# Designing a nanobody against glutaredoxin

The target is glutaredoxin from Pseudomonadota: MTRKIEVYIKPGCPFCTAAGRLLKSKGAAWTEIDIAAEPDRREEMIERSGGRRTVPQLFIGDEHVGGFDDLDALDQEGALDRMLAGD

The starting nanobody, numbered sequentially along its chain: QVQLVESGGGLVQAGGSLRLSCAASESISSFNTMGWFRQAPGPEREFVATIYIRSGNAYYRNSVKGRFTISRDNAKNTVYLQMNNMKPEDTAVYYCAANRGGLSLKAEYWDYWGQGTQVTVSS

Co-folded model of the target and the binder:
């Protein structure tokens, strides 16, 4: 079962780049949502994340993962591999 | 005025089991995630287990995986932590937490907290 991964980003965002590198190292594919290019998607990000206003914000399916620090912490605990596998 | 109340803590011998309960004052369906953290004497509350309320998907700290199980009962507005094969290093105050936003393994991002319940594992 392949879970859809969405990442809200802005151009020049170092943590957005770091999130992408981490996902790539796992062999994951993801969709980037550029909130500078599509300003209406900023409000979407805020609503889906329960009020988070910063990028990146990552979603696996409908489950909000958080920002890069959250993604990195999940990886260090071994939980990220399980989230990506969908089981 | 969300209230989370933990229960089920106590003293247990190594190898034993305890089940913690966390009762919420409102429907747990109003939260995206709930979880358990623990604090031993020392610095910070550490992540133990979390569950996405809608999906039931659960994630665990590596040191408890296979021994602890988090679950929820929406009808009772309660989240549980079943702790099996307990070890002295599991000794801590266990806190229930809830979040209307996304998951975080960092305690600082959780919106609502219980008062904690002591769990002591004797060798």
């Amino acid at each position: 079962m392949t879970r859809k991964i969405e990442v809200y980003i802005k151009p020049g965002c170092p943590f957005c780049t770091a999130a992408g590198r981490l996902l790539k190292s796992k062999g994951a594919a993801w969709t980037e949502i550029d909130i500078a290019a599509e300003p209406d998607r900023r409000e979407e990000m805020i609503e889906r994340s329960g009020g988070r206003r910063t990028v990146p914000q990552l979603f696996i399916g409908d489950e909000h993962v958080g920002g890069f620090d959250d993604l990195d912490a999940l990886d260090q605990e071994g939980a990220l591999d399980r989230m990506l596998a969908g089981d | 005025q969300v209230q989370l109340v933990e229960s089920g803590g106590g003293l247990v011998q190594a190898g034993g089991s305890l089940r913690l309960s966390c009762a919420a004052s409102e429907s747990i369906s109003s939260f995206n995630t709930m979880g358990w953290f623990r604090q031993a004497p020392g610095p910070e509350r550490e992540f133990v287990a979390t569950i996405y309320i809608r999906s039931g998907n659960a994630y665990y700290r590596n040191s408890v995986k296979g021994r602890f199980t988090i679950s929820r009962d929406n009808a009772k507005n309660t989240v549980y932590l079943q702790m099996n094969n307990m070890k002295p290093e599991d000794t801590a105050v266990y806190y229930c937490a809830a979040n209307r936003g996304g998951l975080s393994l960092k305690a600082e991002y959780w919106d609502y907290w219980g008062q904690g319940t002591q769990v002591t594992v004797s060798s």

All structures and effects on binding here are computed estimates, untested by experiment.

## Mutant 1

Problem: What happens with Gly101Gln and Gly102Tyr, adjacent swaps in the binder's CDR3 loop?

Solution: The mutant is predicted to bind worse, so the starting design remains the running best. Gly101 only grazes target Ser49, Gly50 and His64, while Gly102 hydrogen-bonds to His64 through its backbone. The mutant has no reliable pose, perhaps because this stretch lacks room for such large side chains.

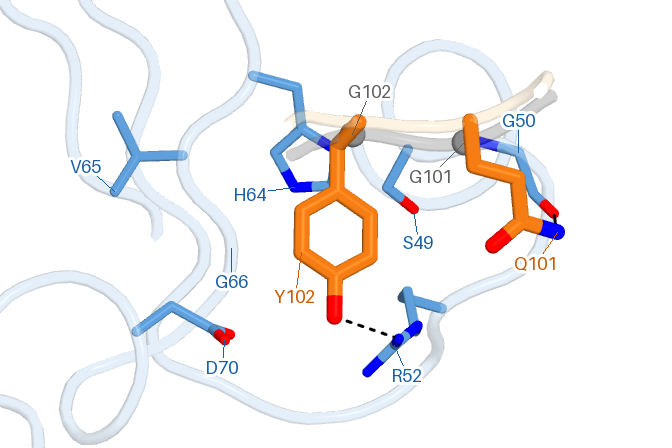
Gly101Gln and Gly102Tyr with target Ser49, Gly50 and His64, showing old side chains in gray, new ones in orange and target residues in blue. Each close-up shows one of several predicted models, with close polar atoms joined by dashes; the text counts only contacts that most of the models share.

## Mutant 2

Problem: How does Lys106Arg, which keeps a positive charge in CDR3, affect the running best?

Solution: The modelled interaction gets stronger, and Arg106 is carried forward. Lys106 forms a salt bridge with target Asp69, whereas arginine rests against Ala73 in the same helix. Its broad, flat tip may suit that surface, though these contacts do not fully explain why giving up a salt bridge pays.

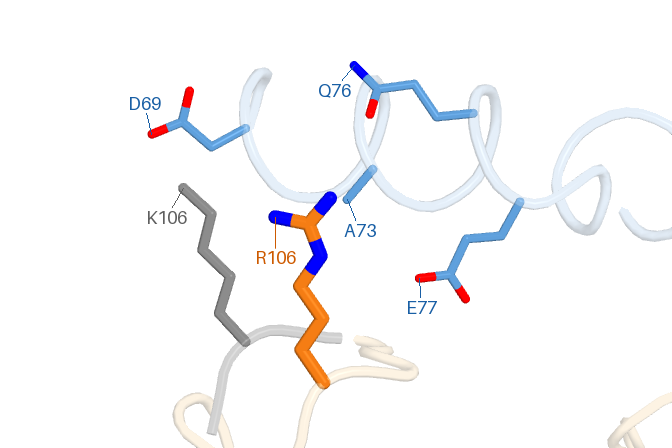
Lys106Arg with target Asp69 and Ala73.

## Mutant 3

Problem: What follows from replacing two CDR3 arginines, with Arg100Lys and Arg106Gln?

Solution: Computed binding drops sharply, and both arginines stay. In the running best, Arg100 brushes target Ser49 and Gly50, and Arg106 lies on Ala73. The mutant cannot be placed with confidence. Glutamine removes a positive charge near an acidic helix, which may hurt, but either swap could be responsible.

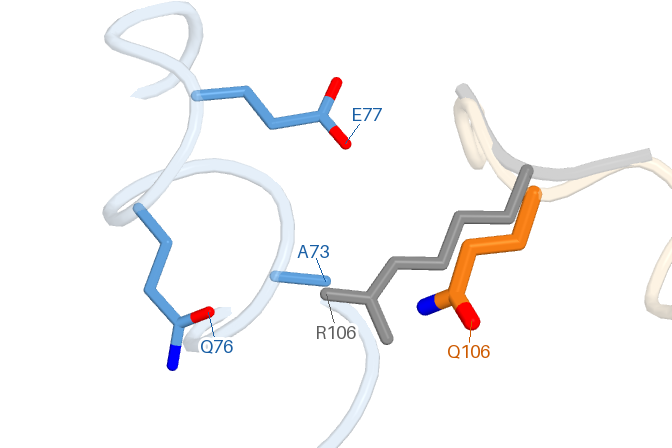
Arg106Gln with target Ala73, Gln76 and Glu77, overlaid on the earlier design's pose.

## Mutant 4

Problem: How does the binder fare with Asn32Tyr in CDR1 and Gly102Thr in CDR3?

Solution: It is far less likely to bind, by the model, and neither swap is kept. Both original residues hydrogen-bond to target His64, Asn32 to its backbone and Gly102 through its own. No dependable pose emerges, suggesting that added bulk disturbs the fit along this target strand.

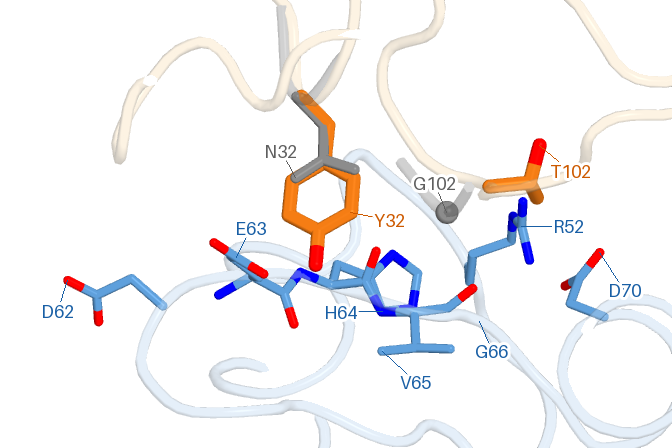
Asn32Tyr and Gly102Thr with target Glu63, His64 and Val65, overlaid on the earlier design's pose.

## Mutant 5

Problem: What do Tyr52Pro in CDR2 and Leu103Ser in CDR3 do together?

Solution: The modelled interaction gets much weaker, and the running best stands. Binder Tyr52 lies against target Glu63, His64 and Met83 and hydrogen-bonds to the His64 backbone. Leu103 covers target Leu74 and Met83 and pairs backbones with Val65. The mutant's placement is uncertain, plausibly because both swaps strip away nonpolar surface.

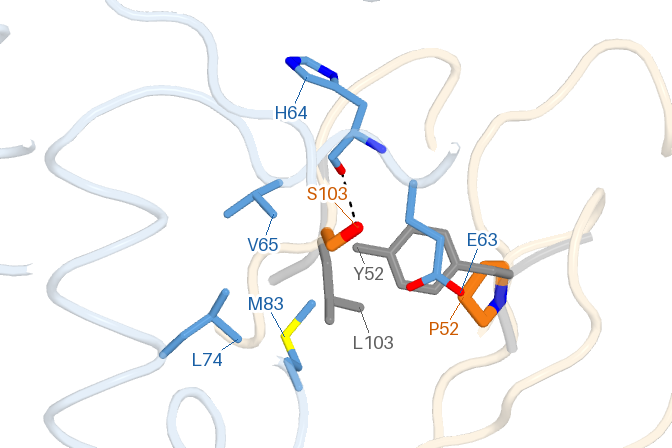
Tyr52Pro and Leu103Ser with target Glu63, His64, Val65, Leu74 and Met83.

## Mutant 6

Problem: Where does computed binding go with Tyr59Leu in CDR2 and Arg100Gln in CDR3?

Solution: It goes down steeply, so both swaps are dropped. Tyr59 leans on target Met83, and Arg100 only skims Ser49 and Gly50. The model finds no convincing pose. Aromatic rings pack well against methionine, and leucine may be a poor substitute, but the arginine's loss could matter as much.

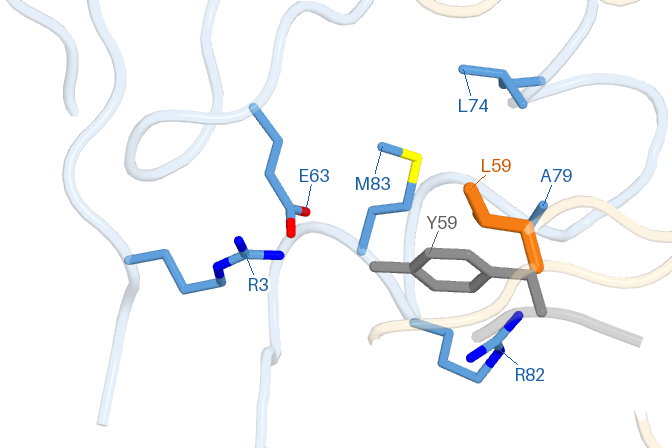
Tyr59Leu with target Ala79, Arg82 and Met83.

## Mutant 7

Problem: What is the effect of Gly102Asp and Leu105Phe, both in CDR3?

Solution: The mutant is predicted to bind far worse and is set aside. Gly102 supplies a backbone hydrogen bond to target His64, and Leu105 sits against Leu74 and Glu77. With no trustworthy pose, the cause is open: aspartate brings a negative charge near target Asp70, while phenylalanine may crowd the helix.

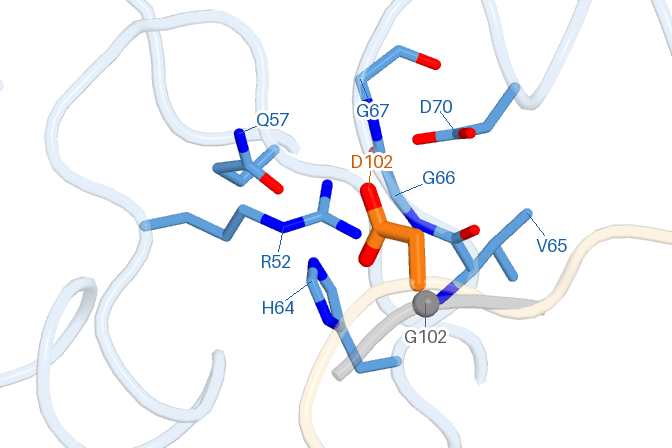
Gly102Asp with target His64, Gly66 and Asp70, overlaid on the earlier design's pose.

## Mutant 8

Problem: What comes of Asn32Gln in CDR1 combined with Ser104Leu in CDR3?

Solution: Computed binding goes up, and both swaps join the running best. The longer Gln32 keeps the hydrogen bond to the target's His64 backbone and also reaches that of Arg48. Ser104 has no consistent contact, but Leu104 covers the hydrophobic Leu74 and Met83.

Binder Leu103 leaves those residues and its backbone bond with Val65, settling against target Arg52 and His64. Framework Asn62 gains a backbone hydrogen bond to target Glu77. Either swap could drive the gain.

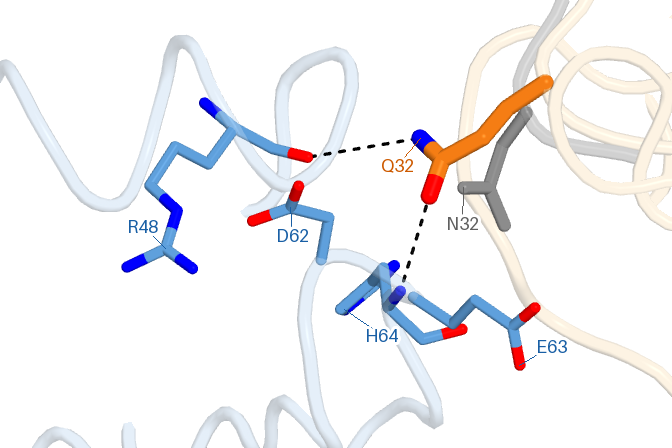
Asn32Gln with target Arg48 and His64.

## Mutant 9

Problem: How do Tyr52Ile in CDR2 and Tyr109Asp in CDR3 change the prediction?

Solution: Binding becomes much less likely, by the model, and both tyrosines stay. Binder Tyr52 rests on target Glu63 and hydrogen-bonds to the His64 backbone, while Tyr109 lies against target Arg52. The mutant finds no clear pose. Isoleucine has no hydroxyl to offer, and aspartate, although opposite in charge to arginine, lacks a ring's packing surface.

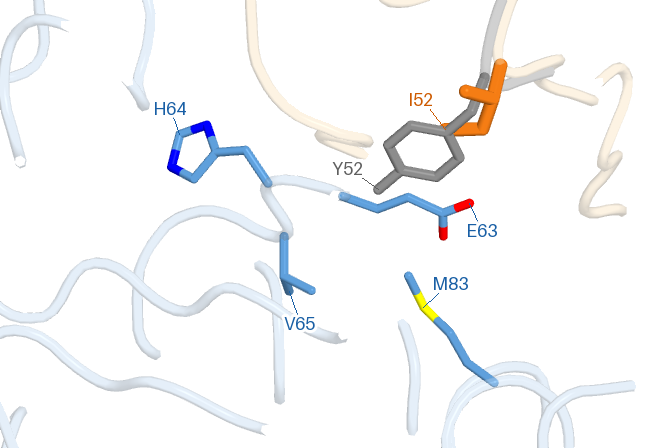
Tyr52Ile with target Glu63, His64 and Met83.

## Mutant 10

Problem: What does Ala107Pro, a swap that restricts the CDR3 backbone, do?

Solution: Predicted binding is about the same, and Ala107 is retained. Neither residue makes a lasting contact with the target, which probably explains the tolerance. Binder Leu103 loses touch with target Arg52 at no evident cost.

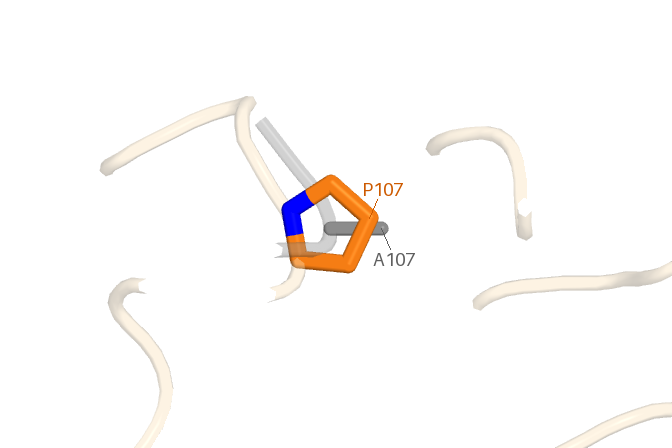
Ala107Pro, with no target residue close enough to be drawn.

## Mutant 11

Problem: What results from Tyr59Val in CDR2 alongside Gly102Ala in CDR3?

Solution: The modelled interaction weakens greatly, leaving the running best unchanged. Tyr59 normally meets target Met83, and the Gly102 backbone bonds to His64. The mutant's pose is unresolved. Valine may be too short to reach the methionine, or even a methyl group may be too much at position 102.

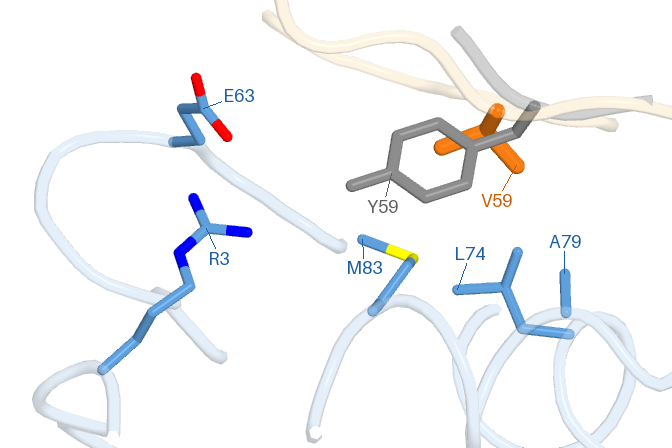
Tyr59Val with target Ala79 and Met83.

## Mutant 12

Problem: How does the binder respond to Asn57Ser in CDR2 and Leu105Tyr in CDR3?

Solution: Computed binding falls a long way, and neither swap survives. Asn57 touches and hydrogen-bonds to target Glu63, while Leu105 nestles against Ala73 and Leu74. No credible pose is found. Serine might fall short of the glutamate, and tyrosine might be too large for leucine's place on the helix.

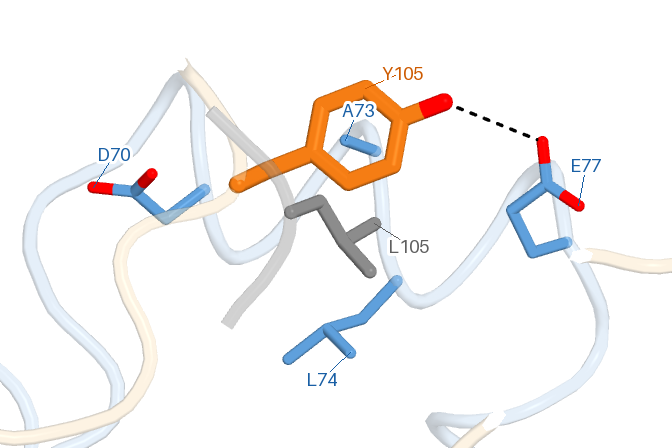
Leu105Tyr with target Ala73, Leu74 and Glu77.

## Mutant 13

Problem: What happens when CDR2 takes both Tyr52Gly and Tyr59Val?

Solution: Much worse binding is predicted, so the running best holds. These swaps remove the ring that meets target Glu63 and bonds to the His64 backbone, along with the ring on Met83. The model cannot settle on a pose, consistent with CDR2 losing much of its contact surface.

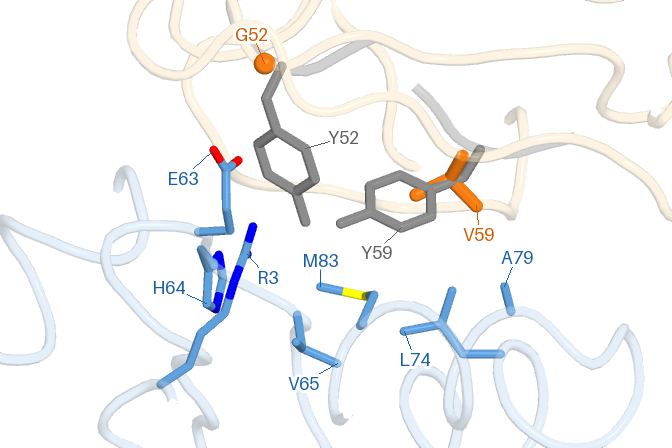
Tyr52Gly and Tyr59Val with target Glu63, His64 and Met83.

## Mutant 14

Problem: What do Ser55Arg in CDR2 and Asp111Gln in CDR3 do to the modelled interaction?

Solution: It gets stronger, and both swaps are carried forward. Ser55 hydrogen-bonds to target Glu63, whereas Arg55 lies against it and forms a salt bridge, despite the like charge of target Arg3 nearby. Asp111 has no regular contact, but Gln111 hydrogen-bonds to the target's Gly50 backbone.

Binder Arg54 also gains a salt bridge with target Asp62, and Gln32 trades its Arg48 bond for packing on His64. Binder Lys65 and Leu103 stop touching target Arg82 and Arg52, respectively. Better charge pairing is a plausible reason for the gain, though neither swap is tested alone.

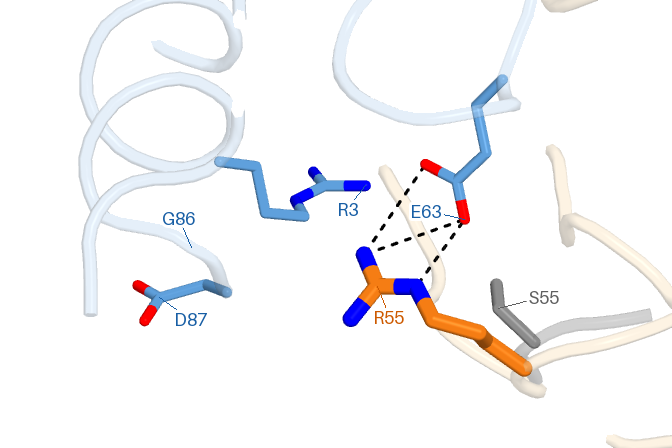
Ser55Arg with target Arg3 and Glu63.

## Mutant 15

Problem: How do the CDR3 swaps Gly101Thr and Leu103Ile play out?

Solution: The mutant is more likely to bind, by the model, and becomes the running best. Where Gly101 only grazes the target, Thr101 presses against Arg52. Leu103 pairs backbones with target His64 and touches Leu74, while Ile103 instead fits against Arg52, His64, Gly66 and Asp70. Together, these compact, branched side chains may fill the space better.

Elsewhere, binder Phe47 meets target Glu77, and Arg106 meets Asp69. Gln32 moves from His64 back to the Arg48 backbone, and Gln111 loses its bond to Gly50.

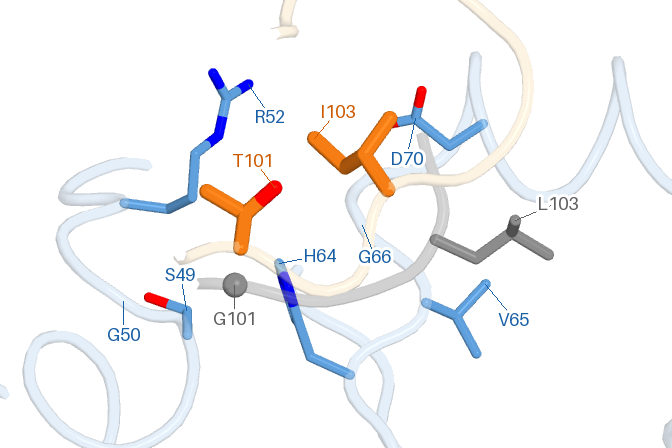
Gly101Thr and Leu103Ile with target Arg52, His64, Gly66 and Asp70.

## Mutant 16

Problem: What about Thr101Ile and Leu105Glu, also both in CDR3?

Solution: Computed binding goes far down, and the swaps are discarded. Thr101 sits on target Arg52, and Leu105 on Ala73, Leu74 and Glu77. The mutant lacks a reliable pose. Glutamate would put a negative charge against nonpolar residues and beside Glu77, a likely penalty, though the larger isoleucine may contribute.

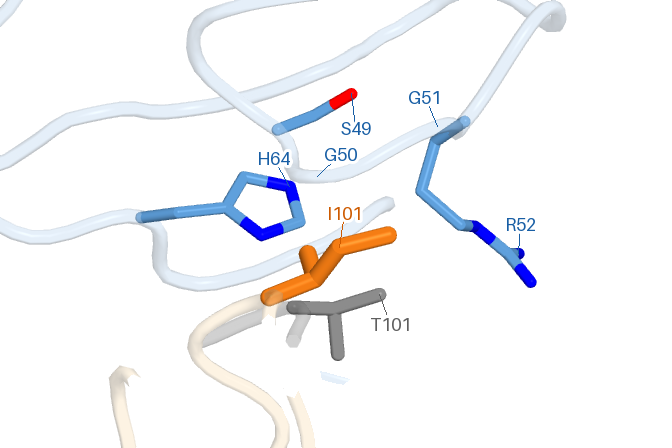
Thr101Ile with target Gly50, Arg52 and His64, overlaid on the earlier design's pose.

## Mutant 17

Problem: What does Gln32Ser in CDR1 do on its own?

Solution: The modelled interaction becomes much weaker, so Gln32 stays. Glutamine hydrogen-bonds to the target's Arg48 backbone, while serine holds no steady contact, probably because it is too short. Binder Asn57 also loses its hydrogen bond to target Glu63, and a new salt bridge from Arg54 to Glu63 does not compensate.

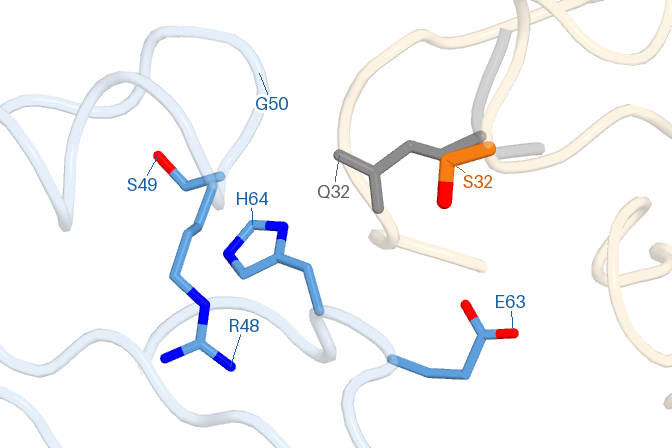
Gln32Ser with target Arg48 and His64.

## Mutant 18

Problem: How does the single CDR3 swap Arg100Gly fare?

Solution: It is predicted to bind far worse, with no dependable pose, and Arg100 is kept. The arginine's faint contact with target Ser49 and Gly50 does not explain so large an effect. It may support the loop's shape or supply useful charge, although charge alone is not enough to rescue the earlier mutant with lysine here.

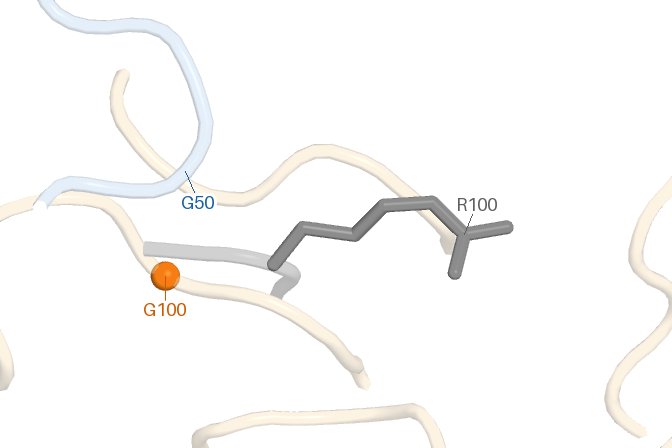
Arg100Gly with target Gly50, overlaid on the earlier design's pose.

## Mutant 19

Problem: What does Leu105Phe in CDR3 do without a second swap?

Solution: The mutant is far less likely to bind, by the model, and Leu105 remains. Leucine fits against target Ala73, Leu74 and Glu77, whereas phenylalanine yields no convincing pose. Both are hydrophobic, so shape is the likely issue, in keeping with the earlier mutants carrying rings here.

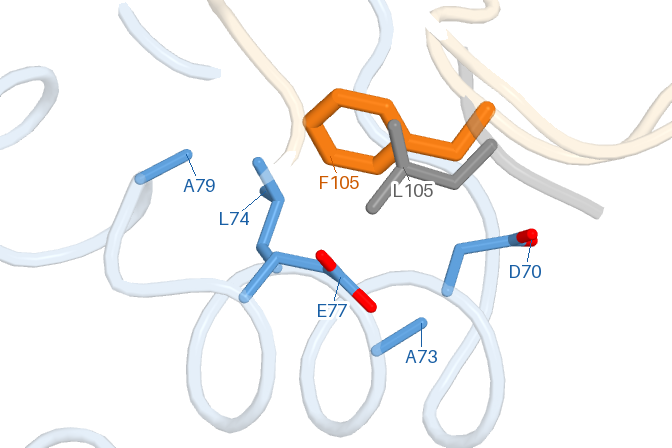
Leu105Phe with target Ala73, Leu74 and Glu77.

## The resulting design

Mutant 15 is the best overall, carrying Asn32Gln, Ser55Arg, Gly101Thr, Leu103Ile, Ser104Leu, Lys106Arg and Asp111Gln. It has a confidently modelled interface and is predicted to bind far better than the start.

Its sequence: QVQLVESGGGLVQAGGSLRLSCAASESISSFQTMGWFRQAPGPEREFVATIYIRRGNAYYRNSVKGRFTISRDNAKNTVYLQMNNMKPEDTAVYYCAANRTGILLRAEYWQYWGQGTQVTVSS

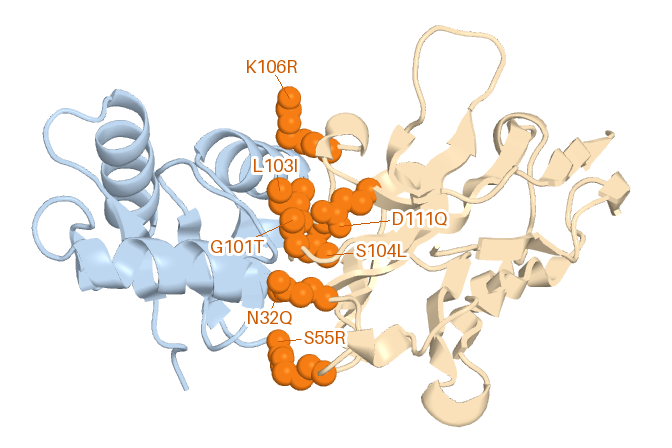
The final complex, with the target pale blue, the binder pale orange and side chains that differ from the start as orange spheres.

## What this target wants from a binder

Around the target's Glu63–Gly66 strand, the predictions favor hydrogen bonds and charge pairing. Binder Arg55 and Asn57 engage Glu63, while Tyr52 and the Gly102 backbone bond to His64. Position 32 appears to need a polar side chain long enough to reach the target's backbone, as glutamine does at Arg48.

On the target's helices, they favor leucine at binder position 105 against Ala73 and Leu74, and tyrosine at 59 against Ala79 and Met83. Arg106 lies along Asp69, Asp70 and Ala73, forming a salt bridge with Asp69 in the final model, and framework Phe47 and Asn62 meet Glu77. Target Arg52 is covered by Thr101, Ile103 and Tyr109. Leu104 and Gln111 show no steady contact in that model, so their roles are less certain.

The clearest changes to avoid, each tested alone, are serine at binder position 32, phenylalanine at 105 and glycine in place of Arg100, however slight that arginine's contact looks. Replacing Tyr52, Tyr59 or Gly102 also lowers computed binding every time, but always alongside another swap, so the case for keeping each is less direct.